Q: The target is a PAS domain-containing protein from Pseudomonadota, possibly just one domain of it: ANSMNHDLLSSESGFAWLRLWAESTSDFSIFALSRPGVVATWNPGGERMQGYRPDEIIGQPLALLYPPESRALGAPEAALHAAAQTGRHVEEGWRIRKDGTPFWANVAMTALRDGNNALIGFGTVISDMSDKKA

The starting design is a 68-residue minibinder: MSNLSDEDKALLLAVSQGFVDPDTNLSEEQKKKFEEHGKKFAEESGLSYEEVKKIAQEFIDEYEKENQ

Modelled complex:
């Protein structure tokens, strides 16, 4: 806060704040995916909500988070495709925790592109909406 | 932006859009939840929520400049 208004690097200080929030929150699952949809980062919210520790889920496909029937219908691939096409894709649907229990999730997925418009990967924010589904 | 890894950029873009794009496909409940937790963390950091939204918009603007 003290560097926001008077620091030549104020944008970098503000961006550091955003990163700190994303890395520290336990209330949202926030993680990056590589271009093929492999989990690259995992915050405390992902661990609390979905049950995987970082060393269990980093390197695993996004599909691991979907119920088997949703995987069979191509839902993970469809979500990645939609995000890549439009830049940002939001959906609600069932996801599955490490212990096998389902939960109703709101998922926002944002495509990251480089300066040549090449797809690099995705940023994902998941909210557990189970209390609100009823 | 040049100091951020691709993973960090992806995280920041997704989070920034959550703060500044409340009229998109987000449900009203998700918008409320995001705002509530953002306000709490902002207060702990000595920021107003409006400053948080400004920071998020600045990130989005910089990202868009780099891709144009």
């Amino acid at each position: 806060a003290n560097s926001m208004n008077h620091d030549l690097l104020s944008s970098e200080s503000g961006f550091a704040w955003l990163r700190l929030w994303a890395e520290s929150t336990s209330d949202f699952s926030i993680f990056a995916l590589s271009r093929p949809g492999v989990v690259a980062t995992w915050n405390p919210g992902g661990e609390r909500m979905q049950g995987y520790r970082p060393d269990e889920i980093i390197g695993q496909p996004l599909a691991l988070l979907y119920p088997p029937e949703s995987r069979a219908l191509g839902a993970p691939e469809a979500a990645l495709h939609a995000a890549a096409q439009t830049g940002r894709h939001v959906e609600e649907g069932w996801r599955i925790r490490k212990d096998g229990t389902p939960f109703w999730a709101n998922v926002a997925m944002t495509a990251l592109r480089d300066g040549n418009n090449a797809l690099i990967g995705f940023g994902t924010v998941i909210s557990d909406m189970s209390d609100k589904k009823a | 932006m040049s100091n951020l890894s691709d993973e960090d950029k992806a995280l920041l873009l997704a989070v920034s859009q959550g703060f500044v794009d409340p009229d998109t496909n987000l449900s009203e409940e998700q918008k409320k939840k995001f705002e509530e937790h953002g306000k709490k963390f902002a207060e702990e950091s000595g920021l107003s929520y409006e400053e948080v939204k400004k920071i998020a918009q600045e990130f989005i603007d910089e990202y868009e400049k780099e891709n144009q």

Where do they meet?

A: The binder's first helix lies across target strands bearing Ile30, Thr110 and Leu112. Its second reaches target Trp21, Phe28 and Asn106, and its third meets target Phe15 and Trp17. Every structure and outcome here is a prediction, with no binding measurements behind it.

Q: The first trial changes binder Met1 to Phe and Ala42 to Phe. What do they touch beforehand?

A: Met1 grazes target Phe15, and Ala42 grazes Trp17. Predicted affinity decreases sharply, and no reliable pose emerges. A ring may be too bulky at 42, but either change could be responsible.

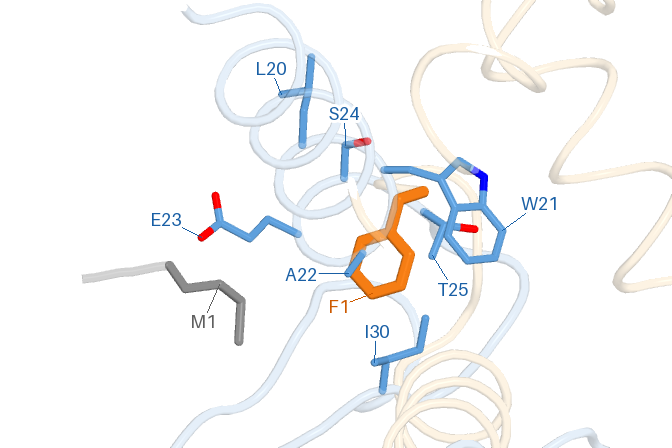
Met1 to Phe, overlaid on the earlier pose near target Leu20 and Trp21, with the old side chain gray, the new orange and target residues blue. Throughout, dashed lines are the polar contacts of just the one model drawn; the description keeps to bonds found in a majority of the models.

Q: What about Lys9 to Ile with Lys33 to Glu?

A: Lys9 rests on target Leu112, while Lys33 lies against target Phe28 and hydrogen-bonds to the Asp128 backbone. The pair is predicted to diminish binding greatly, leaving the pose uncertain. Glutamate could be repelled by target Asp27 and Asp128.

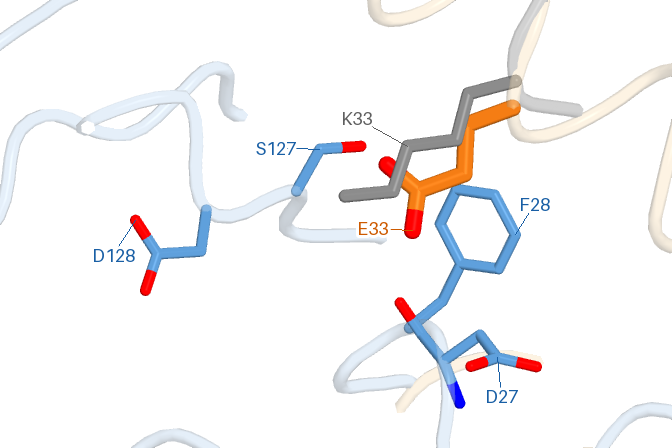
Lys33 to Glu, overlaid on the earlier pose beside target Asp27, Phe28 and Asp128.

Q: And Ala10 to Ser with Phe19 to Leu?

A: Ala10 sits against target Leu112, and Phe19 against Trp17, Leu18 and Trp21. Predicted affinity decreases steeply and the binder shifts. Ser10 only skims its neighbours and Leu19 just reaches target Leu18, suggesting a loss of hydrophobic packing.

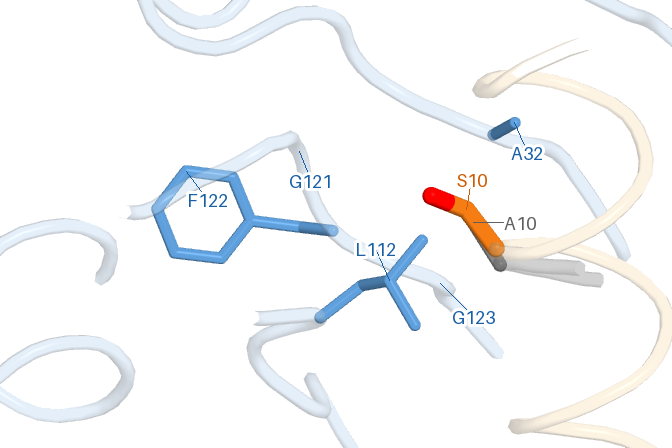
Ala10 to Ser near target Ala32, Leu112 and Phe122.

Q: Glu29 to Lys with Tyr63 to Phe?

A: Glu29 contacts target Met129 and Lys132; Tyr63 touches target Leu112 and hydrogen-bonds to the Arg113 backbone. These changes are predicted to diminish binding severely. Lys29 finds a salt bridge with target Asp131, but Phe63 lacks the hydroxyl for the backbone bond, which may matter more.

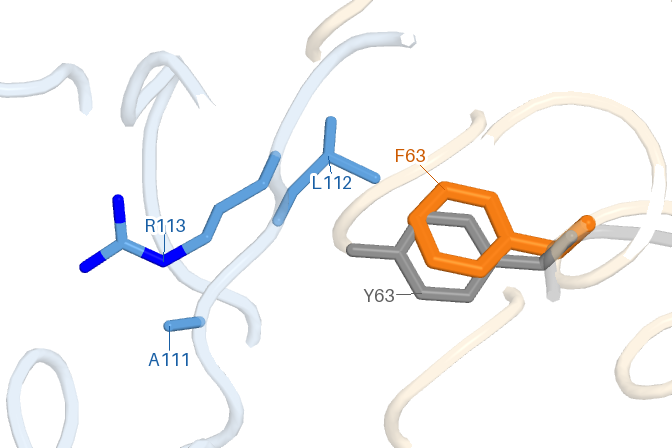
Tyr63 to Phe beside target Leu112 and Arg113.

Q: Lys9 to Gln with Glu58 to Met?

A: Lys9 leans on target Leu112, and Glu58, in the third helix, brushes Ser11 and Phe15. Predicted affinity decreases greatly, with no dependable pose to explain why. Both replacements of Lys9 accompany this result, though neither is tested alone.

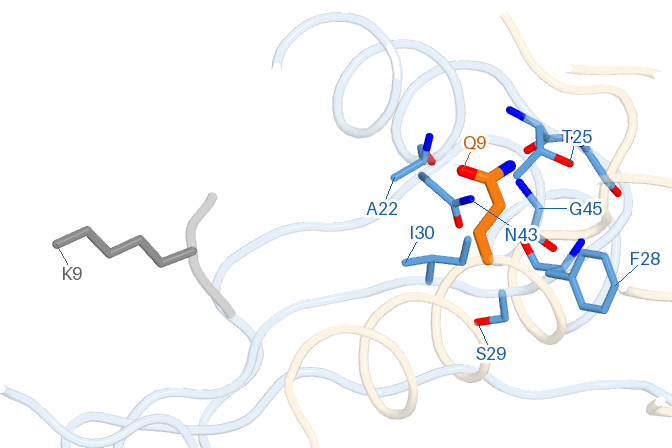
Lys9 to Gln, overlaid on the earlier pose near target Phe28 and Ile30.

Q: Leu26 to Phe with Gln30 to Ser?

A: Leu26, in a loop, has no lasting target contact, and Gln30 hydrogen-bonds to target Asn106. The pair is predicted to boost binding and becomes the working design. Phe26 covers target Val90, Asn106, Val107 and Ala108, while Ser30 bonds to both Asn106 and Ser127. The backbone of binder Ser27 also bonds to Asn106. Added packing and hydrogen bonds may both contribute.

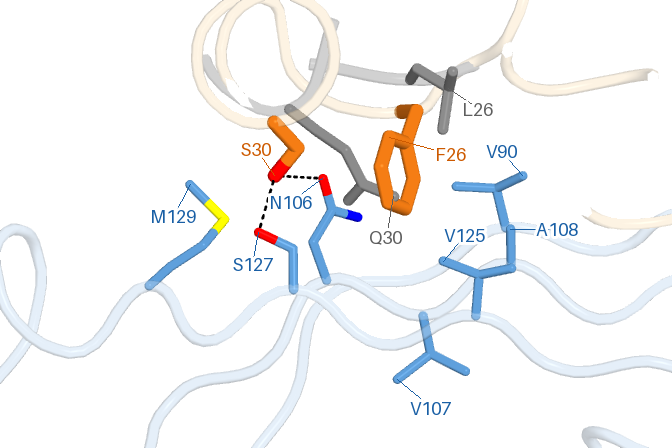
Leu26 to Phe and Gln30 to Ser around target Val90, Asn106, Ala108 and Ser127.

Q: From that design, Leu12 to Ala with Phe19 to Thr?

A: Leu12 touches target Phe15, Leu18 and Arg19, and Phe19 nestles against Trp17, Leu18 and Trp21. Here predicted affinity decreases markedly. Ala12 no longer reaches Arg19, and Thr19 holds no stable contact. Like leucine earlier, threonine seems too small to replace the ring.

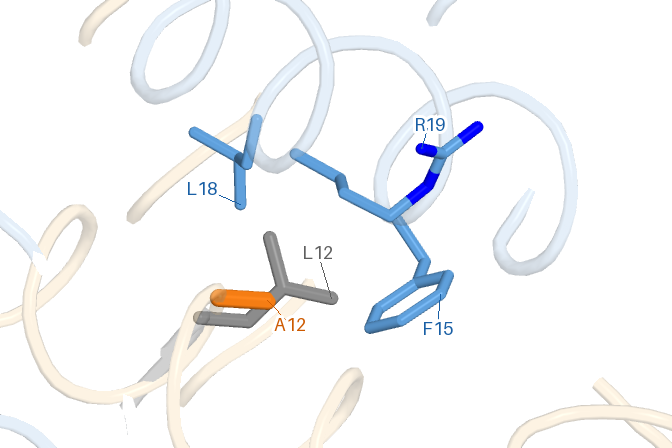
Leu12 to Ala beside target Phe15, Leu18 and Arg19.

Q: Ala42 to Arg with Val52 to Ile?

A: Both adjoin target Trp17, Ala42 only lightly. The trial is predicted to diminish binding substantially. Ile52 still meets Trp17, while Arg42 settles on nothing in the target. Crowding is possible, but the contacts do not establish it.

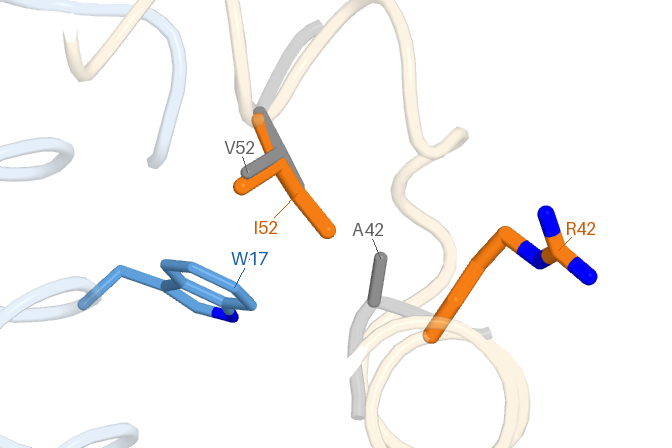
Ala42 to Arg and Val52 to Ile near target Trp17.

Q: Leu13 to Lys with Glu58 to Val?

A: Leu13 rests on target Thr110, and Glu58 skims Leu9, Ser11 and Phe15. Predicted affinity is essentially unchanged, so the working design stays. Lys13 keeps the Thr110 contact and bonds to the target's Ala111 backbone, while Val58 meets Phe15. Lysine's long carbon chain may stand in for leucine.

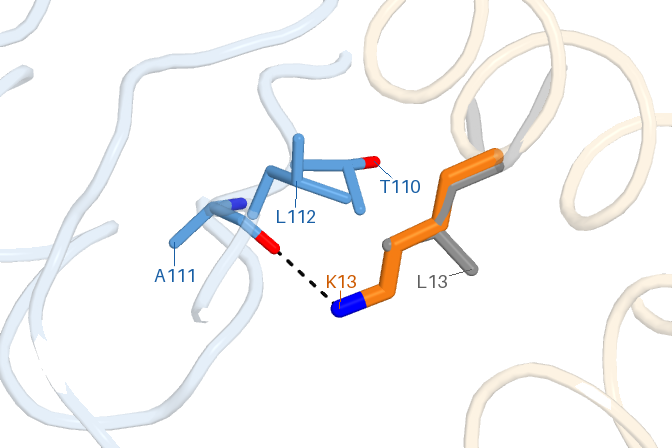
Leu13 to Lys beside target Thr110 and Ala111.

Q: Ala10 to Met with Ala42 to Leu?

A: The alanines face target Leu112 and, loosely, Trp17, respectively. A large decrease in predicted affinity follows. Met10 reaches target Ala32, Leu112 and Ile120 through Phe122, and Leu42 presses on Trp17, yet binder Phe26 loses Asn106 and Val107. The extra bulk may disturb how the binder seats.

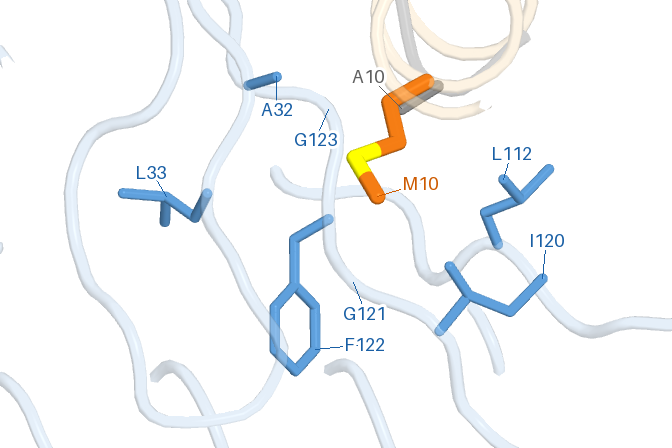
Ala10 to Met among target Ala32, Leu112, Ile120 and Phe122.

Q: Leu11 to Phe with Phe26 to Gln?

A: Leu11 lies on target Ile30, Phe31 and Ala32, and Phe26 on the patch around Val90 and Ala108. Predicted affinity decreases. Phe11 trades Ala32 for Ala22, and Gln26 keeps only a hydrogen bond to target Asn106, whose bond to the binder's Ser27 backbone disappears. Reduced loop packing is a plausible cause.

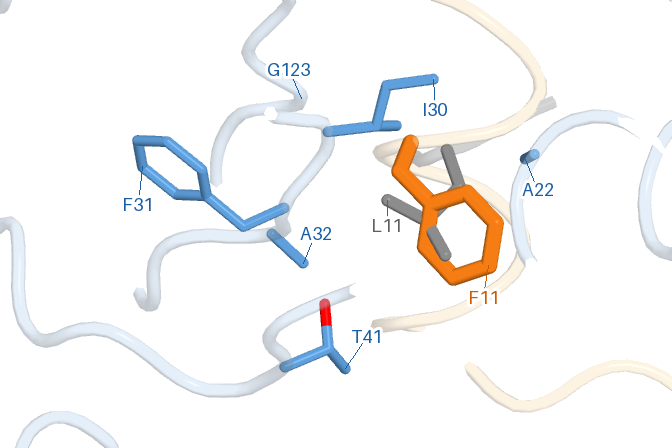
Leu11 to Phe near target Ala22, Ile30, Phe31 and Ala32.

Q: Gln17 to Tyr with Ala56 to Ile?

A: Gln17 hydrogen-bonds to target Arg88 and Thr110, and Ala56 grazes target Leu18. Together the changes are predicted to diminish binding strongly. Tyr17 touches both partners but bonds to neither, and Ile56 meets Leu18 as binder Ile55 loses it. Packing apparently cannot replace those polar links, though crowding could also contribute.

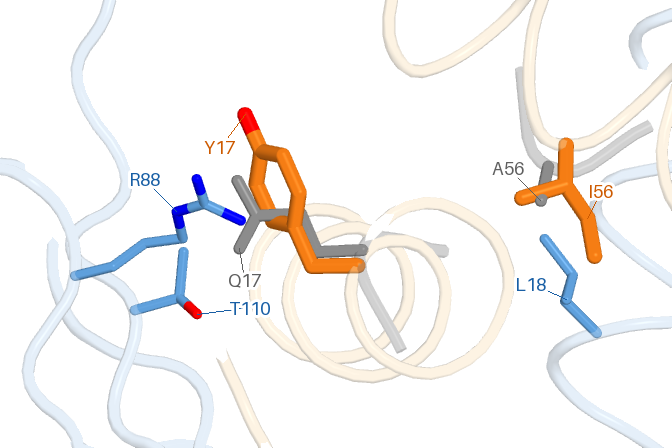
Gln17 to Tyr and Ala56 to Ile with target Arg88, Thr110 and Leu18.

Q: Thr24 to Glu with Phe41 to Asp?

A: Thr24 hydrogen-bonds to target Arg88, and Phe41 lies against Trp17, Leu20 and Trp21. Predicted affinity increases, making this the working design. Glu24 merely brushes Arg88 and Val90, while Asp41 hydrogen-bonds to Trp21, plausibly through the indole NH. The backbone of binder Asn25 gains a bond to target Asn106. These bonds may outweigh the lost ring, but the credit cannot be divided.

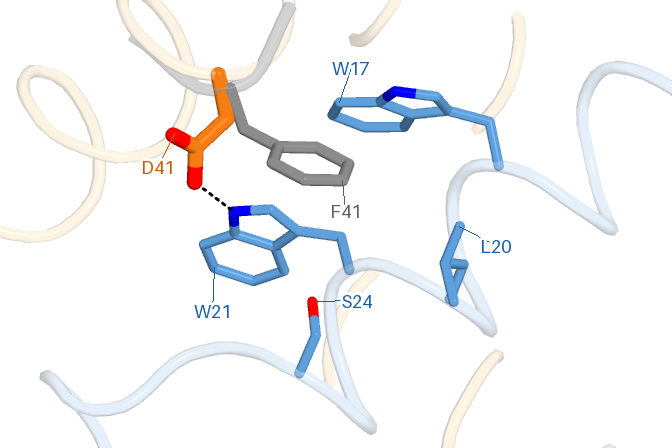
Phe41 to Asp near target Trp17, Leu20 and Trp21.

Q: Phe34 to Ile with Tyr63 to Phe?

A: Phe34 spans target Trp21 and Phe28, and Tyr63 bonds to the target's Arg113 backbone. This combination is predicted to diminish binding considerably. Ile34 retains only Phe28, and Phe63 again touches Leu112 without the hydrogen bond. Either loss could account for it.

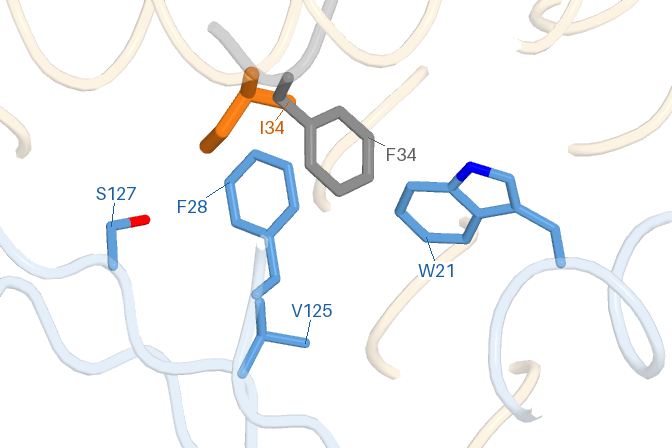
Phe34 to Ile beside target Trp21 and Phe28.

Q: Asn25 to Met with Ile55 to Met?

A: Asn25 touches target Ala108 and bonds through its backbone to Asn106; Ile55 contacts target Gly14, Phe15 and Leu18. The methionines are predicted to boost binding, and both join the working design. Met25 keeps those contacts and adds target Arg88, while Met55 spreads over target Leu9, Phe15, Trp17 and Leu18. Flexible, unbranched side chains probably follow these surfaces more closely.

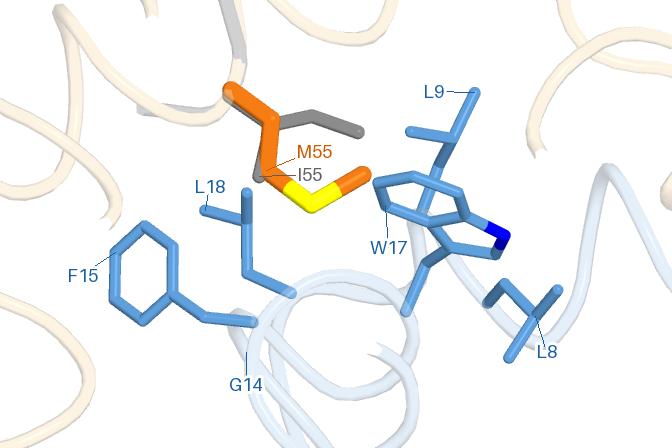
Ile55 to Met among target Leu9, Phe15, Trp17 and Leu18.

Q: Phe34 to Trp with Gly38 to Leu?

A: Phe34 sits on target Trp21 and Phe28, and Gly38 lies just within reach of Trp17 and Trp21. Predicted affinity decreases drastically, and the binder cannot be placed with confidence. Enlarging both positions may overfill the space beside Trp21.

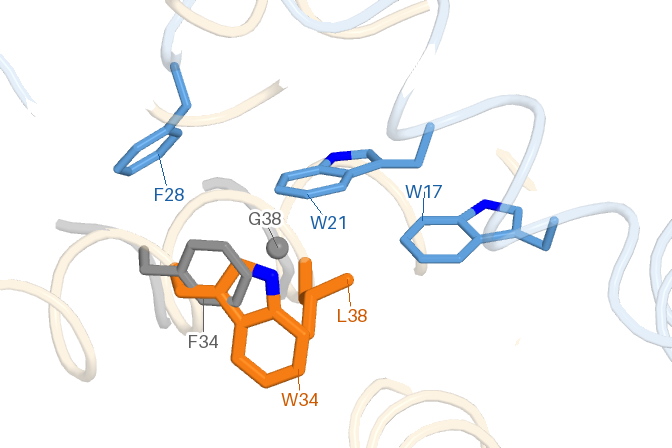
Phe34 to Trp and Gly38 to Leu, overlaid on the earlier pose near target Trp17, Trp21 and Phe28.

Q: Which design is best overall?

A: The one carrying Glu24, Met25, Phe26, Ser30, Asp41 and Met55. Its predicted affinity increases greatly over the start, and its interface is modelled with confidence: MSNLSDEDKALLLAVSQGFVDPDEMFSEESKKKFEEHGKKDAEESGLSYEEVKKMAQEFIDEYEKENQ

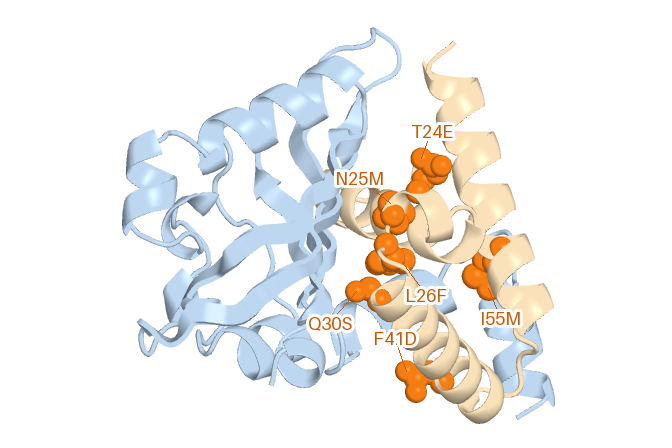
The final complex, target pale blue and binder pale orange, with side chains that differ from the start as orange spheres.

Q: What does this target want from a binder?

A: With the caution that changes come in pairs, the predictions favor hydrophobic cover for target Phe15, Trp17, Leu18, Trp21 and Phe28, supplied by binder Leu12, Phe19, Phe34 and Met55. Along the target strands, they favor Ala10, Leu11 and a loop carrying Met25 and Phe26, whose ring ends up on target Val125.

They also favor specific polar links: binder Gln17 to target Arg88 and Thr110, Ser30 to Asn106 and Ser127, Asp41 to Trp21, and Lys33 and Tyr63 to the target backbone. Binder positions 13 and 58 appear to allow some variation. The predictions argue against replacing Lys9, shrinking Phe19, removing the Tyr63 hydroxyl, reversing the charge at 33, or adding bulk at 10, 38 and 42.